Engineer: The target is the bacterial transcription antitermination protein NusB: MQEPLAPKQGRRTRGRKVTREERMETRGRARALQALYAADLRDLTQVKRIATTVFDDLAIDPAERLFASRLIATVADRGAVLDAALVEVTANWRLERLGAIERSVLRLAAAELAREETPVKVVLQEAVHLAERYGTERSARFVNGVLDAYARRLGRL

The starting minibinder is: QNFPFDFFVMVIELFSTGVPKLFFSQEEINKLLDELLDGIKNSEMVSEEDRQKLLDAYKKVSPLY

Co-folded model of the target and the binder:
Amino acid sequence: MQEPLAPKQGRRTRGRKVTREERMETRGRARALQALYAADLRDLTQVKRIATTVFDDLAIDPAERLFASRLIATVADRGAVLDAALVEVTANWRLERLGAIERSVLRLAAAELAREETPVKVVLQEAVHLAERYGTERSARFVNGVLDAYARRLGRL
Amino acid sequence: QNFPFDFFVMVIELFSTGVPKLFFSQEEINKLLDELLDGIKNSEMVSEEDRQKLLDAYKKVSPLY
């Protein structure tokens, strides 16, 4: 993944078994994270509009875009309820002092859990992966702990 | 501030789209780009080789703003 620094190499990069290492859904989650991060920097109530613009300009694969857009729509439509549930799990909202990556990954995973189309363990594994890739080691451990508690509170584990 | 290579790639890619111009004032963009540059220079999570790749990419993107 060190090669995507340049303007679009066209797509996934190879090499190290691109098709084996990244599913379309994994790439879609990364695109959704990018859009959610951008919206969080400005105004999360604009997330659908910001995501549409980001996805258009990145010229992402249609399947990735569909998957990412469904996640973004869930964040936009259910975000207040999802945030409230995350607050309950963290025992207090002091977690709002987390970096934007941690907040965005948690919101994305909660939205995917709410869709009930992806196995719970996959949602958690992919969320930890995003936090490892775009955040710090501390971010990944924190995200793992919160989402484990969240899924158990939902009765999904 | 102390983020890995892929975080910086993600943010640079976002700015390369021009999308931030649609949602941020020029003053906000200048601040975000300065923070990005400082983050790239100071991150302990990127190798010096990767830091140079990020600095080169930043230099191609920042003039767009």

Analyst: Every structure and binding effect discussed here is a computed prediction, not a measurement.

Engineer: Could Asp6→Glu in the binder weaken the interaction with the target?

Analyst: Yes, it is predicted to weaken it greatly. Asp6, in the binder's first helix, forms a salt bridge with target Arg133 and rests against Tyr134. With glutamate, no reliable bound structure emerges. The charge is unchanged, so the extra length may be what fits poorly.

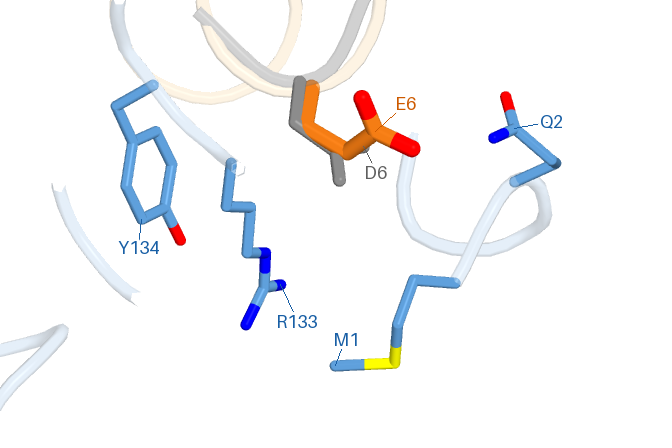
Asp6→Glu overlaid on the earlier pose near target Arg133 and Tyr134, with the old side chain gray, the new one orange and target residues blue. These views use one predicted model apiece and draw its polar contacts as dashes; a bond that most other predictions lack is treated as absent in the text.

Engineer: What happens to binding if we go with Ala57→Gly?

Analyst: Predicted binding gets much weaker, and the docking becomes uncertain. Ala57 sits in the binder's fourth helix without a lasting target contact, so the contacts don't explain this. Glycine's flexibility may destabilize the helix.

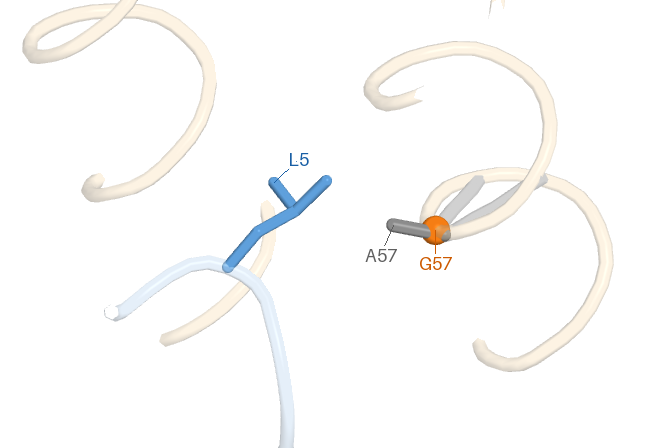
Ala57→Gly overlaid on the earlier pose, with target Leu5.

Engineer: Assuming the Pro4→Trp variant were built, would it beat the incumbent, our best design so far?

Analyst: Probably not; it is expected to fall far short. Pro4, in the loop before the first helix, nestles against target Tyr134 and Gly135. The variant has no dependable placement. Proline's compact, rigid ring may suit this spot better than a bulky indole.

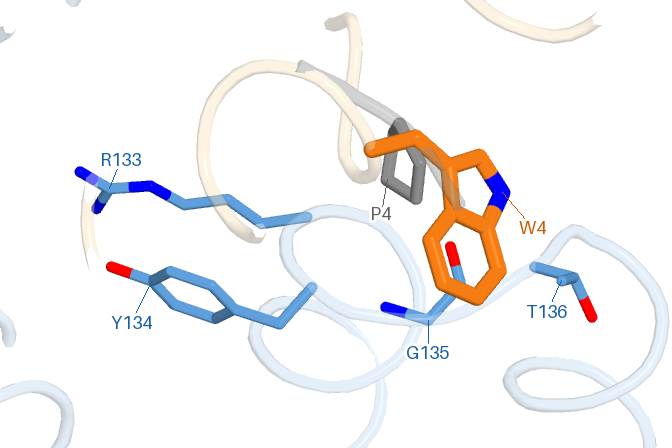
Pro4→Trp overlaid on the earlier pose, near target Tyr134 and Gly135.

Engineer: Could Phe5→Tyr + Asn30→Asp + Asp38→Ser weaken the interaction?

Analyst: Yes, the predicted interaction is far weaker, with no trustworthy complex. Binder Phe5 is in the first helix, the other two are in the third, and none holds a steady target contact. The contacts offer no explanation, and no single replacement can be blamed.

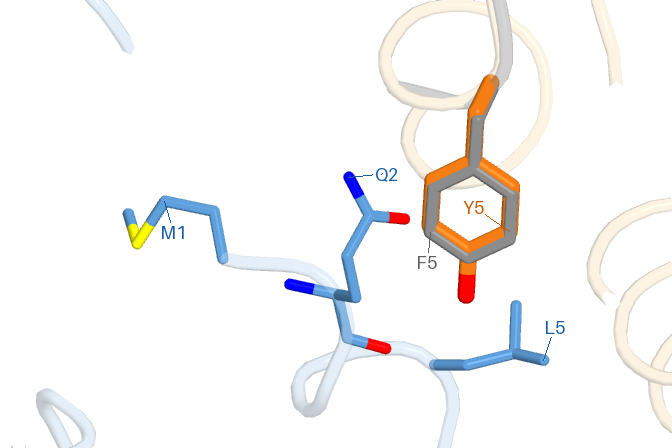
Phe5→Tyr overlaid on the earlier pose, with target Met1, Gln2 and Leu5.

Engineer: What does Phe7→Glu do to binding?

Analyst: It is expected to drop sharply. Phe7 reaches from the first helix to target Tyr37, Ile101 and Tyr134, while the glutamate variant finds no convincing position. That aromatic and aliphatic patch presumably favors a large nonpolar ring over a charge that prefers water.

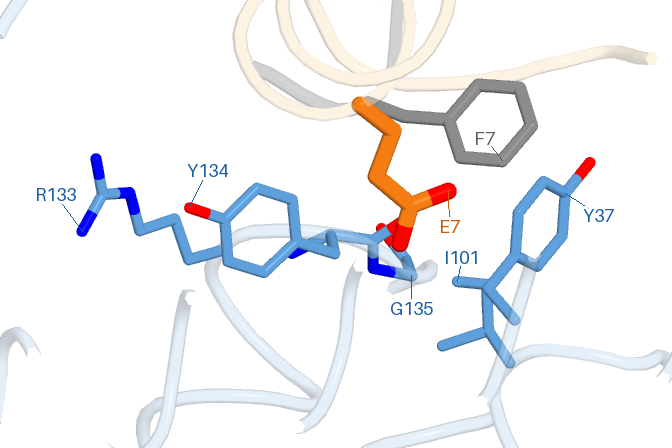
Phe7→Glu overlaid on the earlier pose, among target Tyr37, Ile101 and Tyr134.

Engineer: Would a Glu13→Tyr variant outdo the incumbent?

Analyst: Probably not; it trails badly in the predictions. Glu13, on the first helix, pairs with target Arg31 in a salt bridge and leans on Leu58. Tyrosine leaves the binding arrangement unresolved, plausibly because it lacks the negative charge that complements arginine.

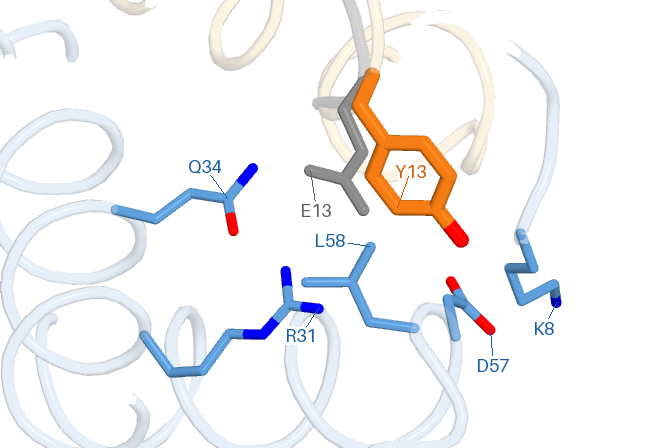
Glu13→Tyr overlaid on the earlier pose, near target Arg31, Gln34 and Leu58.

Engineer: Might Phe5→Glu + Phe7→Val + Val19→Met loosen the interaction?

Analyst: Yes, the modelled interaction loosens severely, and no credible complex forms. The binder gives up the Phe7 ring and lengthens Val19, which lies in its second helix against target Thr53, Val54 and Asp57. It also adds a charge at position 5, which has no steady contact. Lost packing or crowding could be responsible, but this variant cannot separate them.

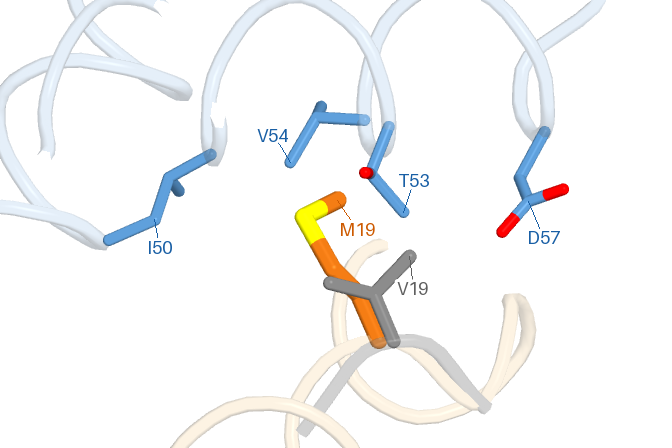
Val19→Met overlaid on the earlier pose, beside target Ile50, Thr53, Val54 and Asp57.

Engineer: What happens if we go with Glu13→Lys?

Analyst: Predicted binding gets far weaker, again without a reliable docking. The acid that paired with target Arg31 becomes a positive group that could repel it. Together with the tyrosine result, this suggests the position needs its negative charge.

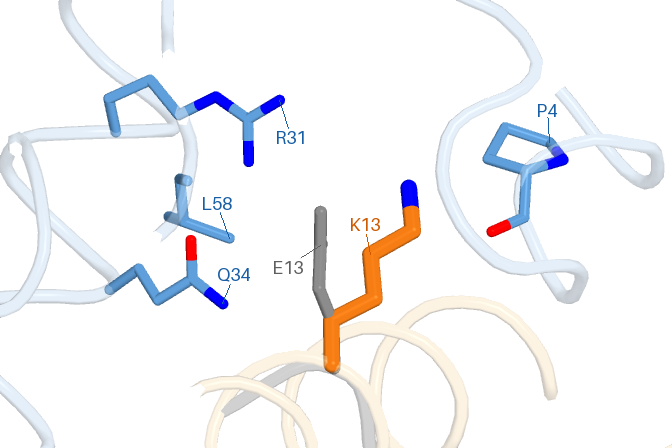
Glu13→Lys overlaid on the earlier pose, near target Arg31, Gln34 and Leu58.

Engineer: If Phe5→Tyr + Lys41→Glu + Leu64→Lys were built, would it beat the incumbent?

Analyst: Most likely, yes, by a wide predicted margin, and it becomes the incumbent. Binder Tyr5 just brushes target Leu5, while positions 41 and 64, in the third and fourth helices, still make no steady contact. Elsewhere, binder Leu14 gains packing against target Gln34, and binder Phe23 against target Gln46, so the binder may sit more snugly. No replacement can claim the gain alone; Phe5→Tyr also appeared in a much poorer combination.

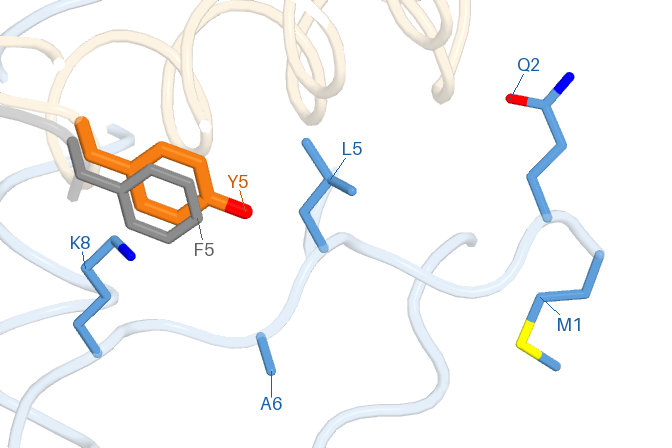
Phe5→Tyr, with target Leu5, Ala6 and Lys8.

Engineer: Could adding Lys53→Glu to that design weaken the interaction?

Analyst: Yes, it is expected to weaken it substantially. Binder Lys53, in the fourth helix, has no persistent target contact, and glutamate only grazes target Leu5. That hardly explains the loss, though reversing the charge might disturb interactions within the binder.

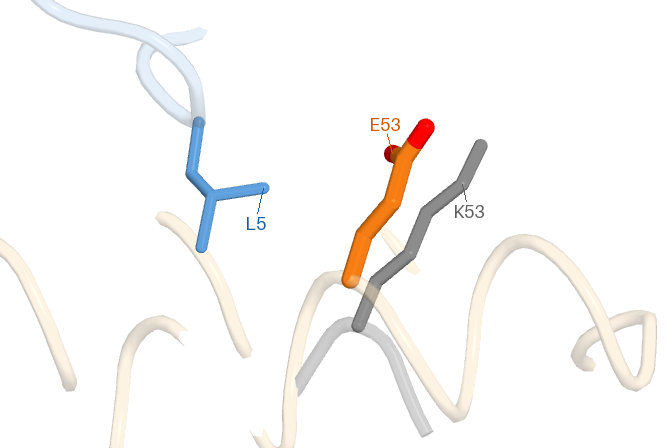
Lys53→Glu, with target Leu5.

Engineer: How does binding respond to Asp6→Gln + Phe7→Val + Met10→Trp?

Analyst: It is predicted to fall steeply, with no settled complex. These first-helix replacements remove the charge paired with target Arg133, shrink Phe7 and enlarge Met10. That methionine fits against target Gln34, Tyr37 and Tyr134, with a hydrogen bond involving backbone to Gln34. Any of the three could do the damage.

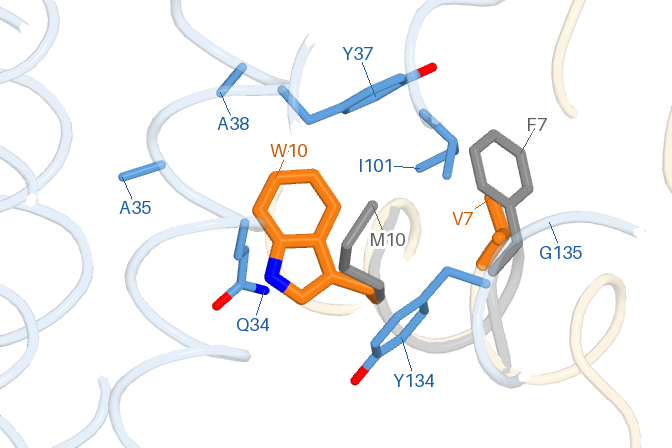
Met10→Trp and Phe7→Val overlaid on the earlier pose, near target Gln34, Tyr37, Ile101 and Tyr134.

Engineer: Is a variant with Met10→Glu alone predicted to bind better than the incumbent?

Analyst: No; it is expected to fall far behind. Methionine's packing against target Gln34 and the two tyrosines gives way to an uncertain placement. Glutamate is similarly flexible, but burying its charge there is likely costly. The site seems to suit a slender nonpolar chain.

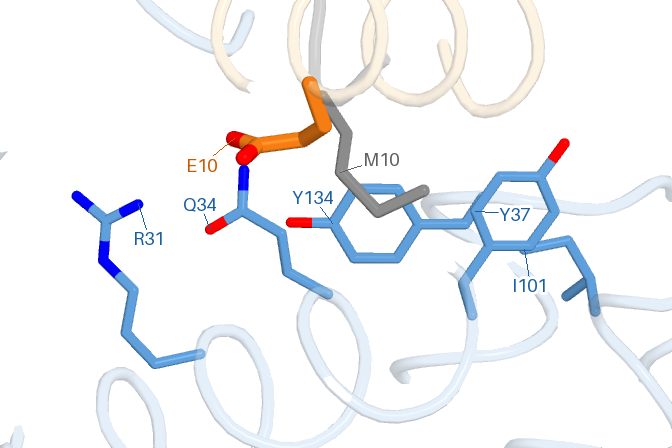
Met10→Glu overlaid on the earlier pose, near target Gln34, Tyr37 and Tyr134.

Engineer: Could Phe7→Val by itself weaken the interaction?

Analyst: Yes, the predicted loss is large, and no dependable docking remains. Valine is hydrophobic but probably too small to span target Tyr37, Ile101 and Tyr134 as phenylalanine does. This replacement could account for both earlier combinations containing it, though that doesn't clear its companions.

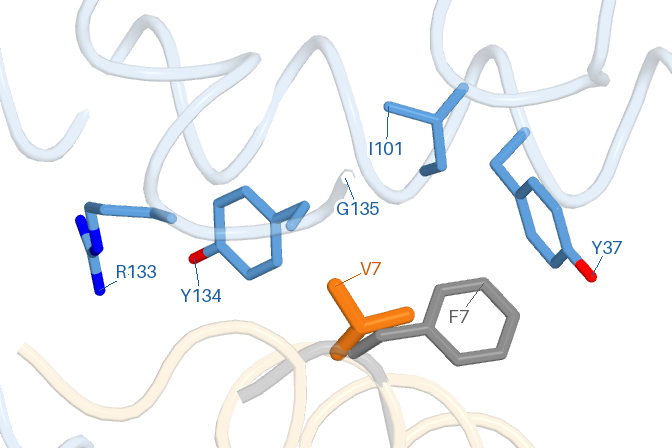
Phe7→Val overlaid on the earlier pose, among target Tyr37, Ile101 and Tyr134.

Engineer: What happens to binding with Tyr5→Thr?

Analyst: Computed binding gets much weaker. The light touch on target Leu5 disappears, and binder Phe23 loses its packing against target Arg49. The ring may help position the binder, or threonine, branched near the backbone, may suit the helix poorly. This favors tyrosine over threonine without showing that it beats the original phenylalanine.

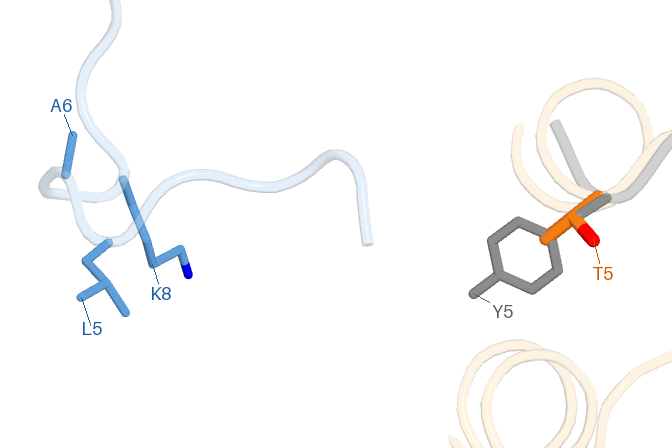
Tyr5→Thr, with target Leu5, Ala6 and Lys8.

Engineer: Assuming Glu13→Ala were built, would it beat the incumbent?

Analyst: Probably not; it is predicted to be far weaker. In the incumbent, Glu13 bridges to target Arg31, hydrogen-bonds to Gln34 and contacts Leu58. Alanine instead lies against target Val54, with the binder docked differently. Since small, aromatic and positive substitutes all fare badly, the carboxylate probably helps fix the binder's orientation.

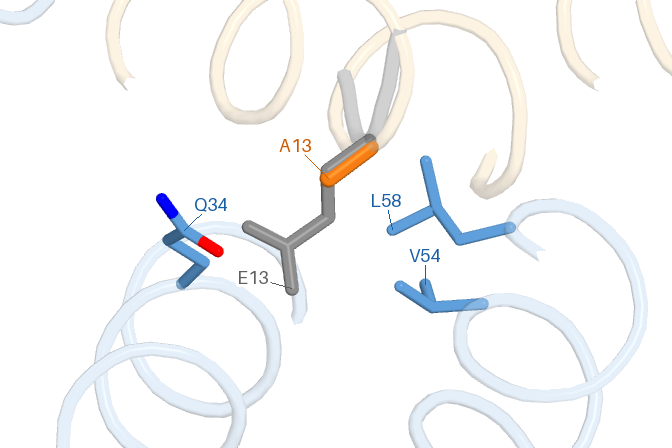
Glu13→Ala with the old binder overlaid on the new pose, near target Gln34, Val54 and Leu58.

Engineer: Could Glu28→Arg weaken the interaction?

Analyst: Unlikely; it is expected to strengthen it, and this variant becomes the incumbent. Glu28, in the binder's third helix, forms a salt bridge with target Arg42 in the starting design but scarcely reaches it in the design carrying Tyr5. There may therefore be little to lose. Arginine only skims target Leu41, so the contacts don't fully explain the gain.

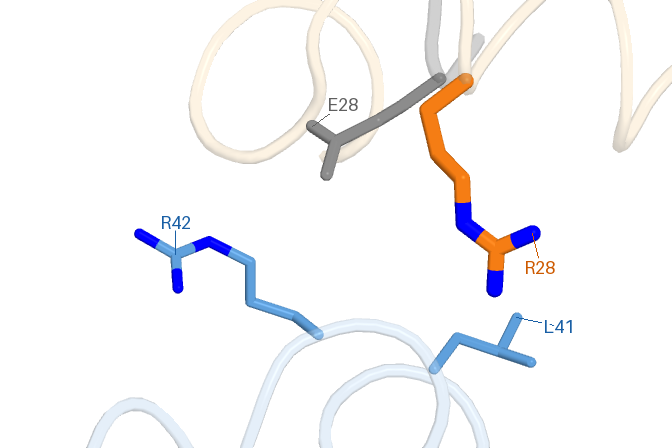
Glu28→Arg, with target Leu41 and Arg42.

Engineer: Which design comes out best overall?

Analyst: The one carrying Phe5→Tyr + Glu28→Arg + Lys41→Glu + Leu64→Lys. It is predicted to bind far better than the starting design, with a confidently modelled interface. Its sequence is: QNFPYDFFVMVIELFSTGVPKLFFSQERINKLLDELLDGIENSEMVSEEDRQKLLDAYKKVSPKY

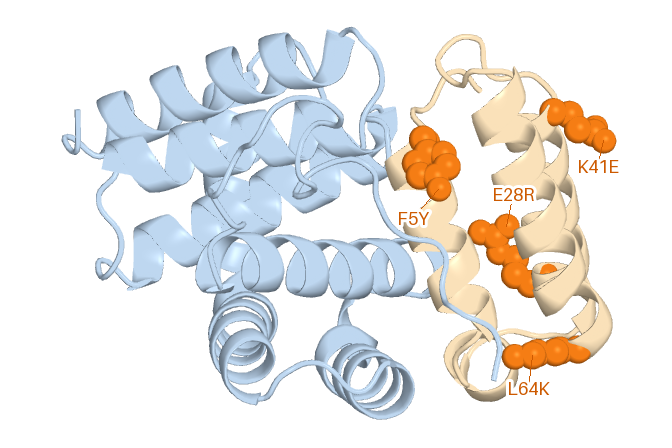
The whole final complex, with the target pale blue, the binder pale orange and side chains that differ from the start as orange spheres.

Engineer: So what does this target want from a binder?

Analyst: The predictions favor a nonpolar first-helix face flanked by acids. Binder Phe7 supplies a large ring against target Tyr37, Ile101 and Tyr134, and Met10 a slender chain beside Gln34 and those tyrosines. The binder's short Asp6 pairs with target Arg133, and its Glu13 with target Arg31 and Gln34. Just before the helix, compact Pro4 fits against target Tyr134 and Gly135.

Binder Leu14, Val19, Phe23 and Phe24 extend the nonpolar packing across target Ala38, Leu41, Arg42, Ile50, Thr53 and Val54, though none is tested alone. At the edges, the predictions prefer tyrosine to threonine at binder position 5, and arginine to glutamate at 28.

They argue against enlarging Pro4, lengthening Asp6, shrinking Phe7, putting an acid at position 7 or 10, or removing the one at 13. They also favor keeping binder Lys53 and Ala57, so a residue without a steady target contact is not necessarily free to change.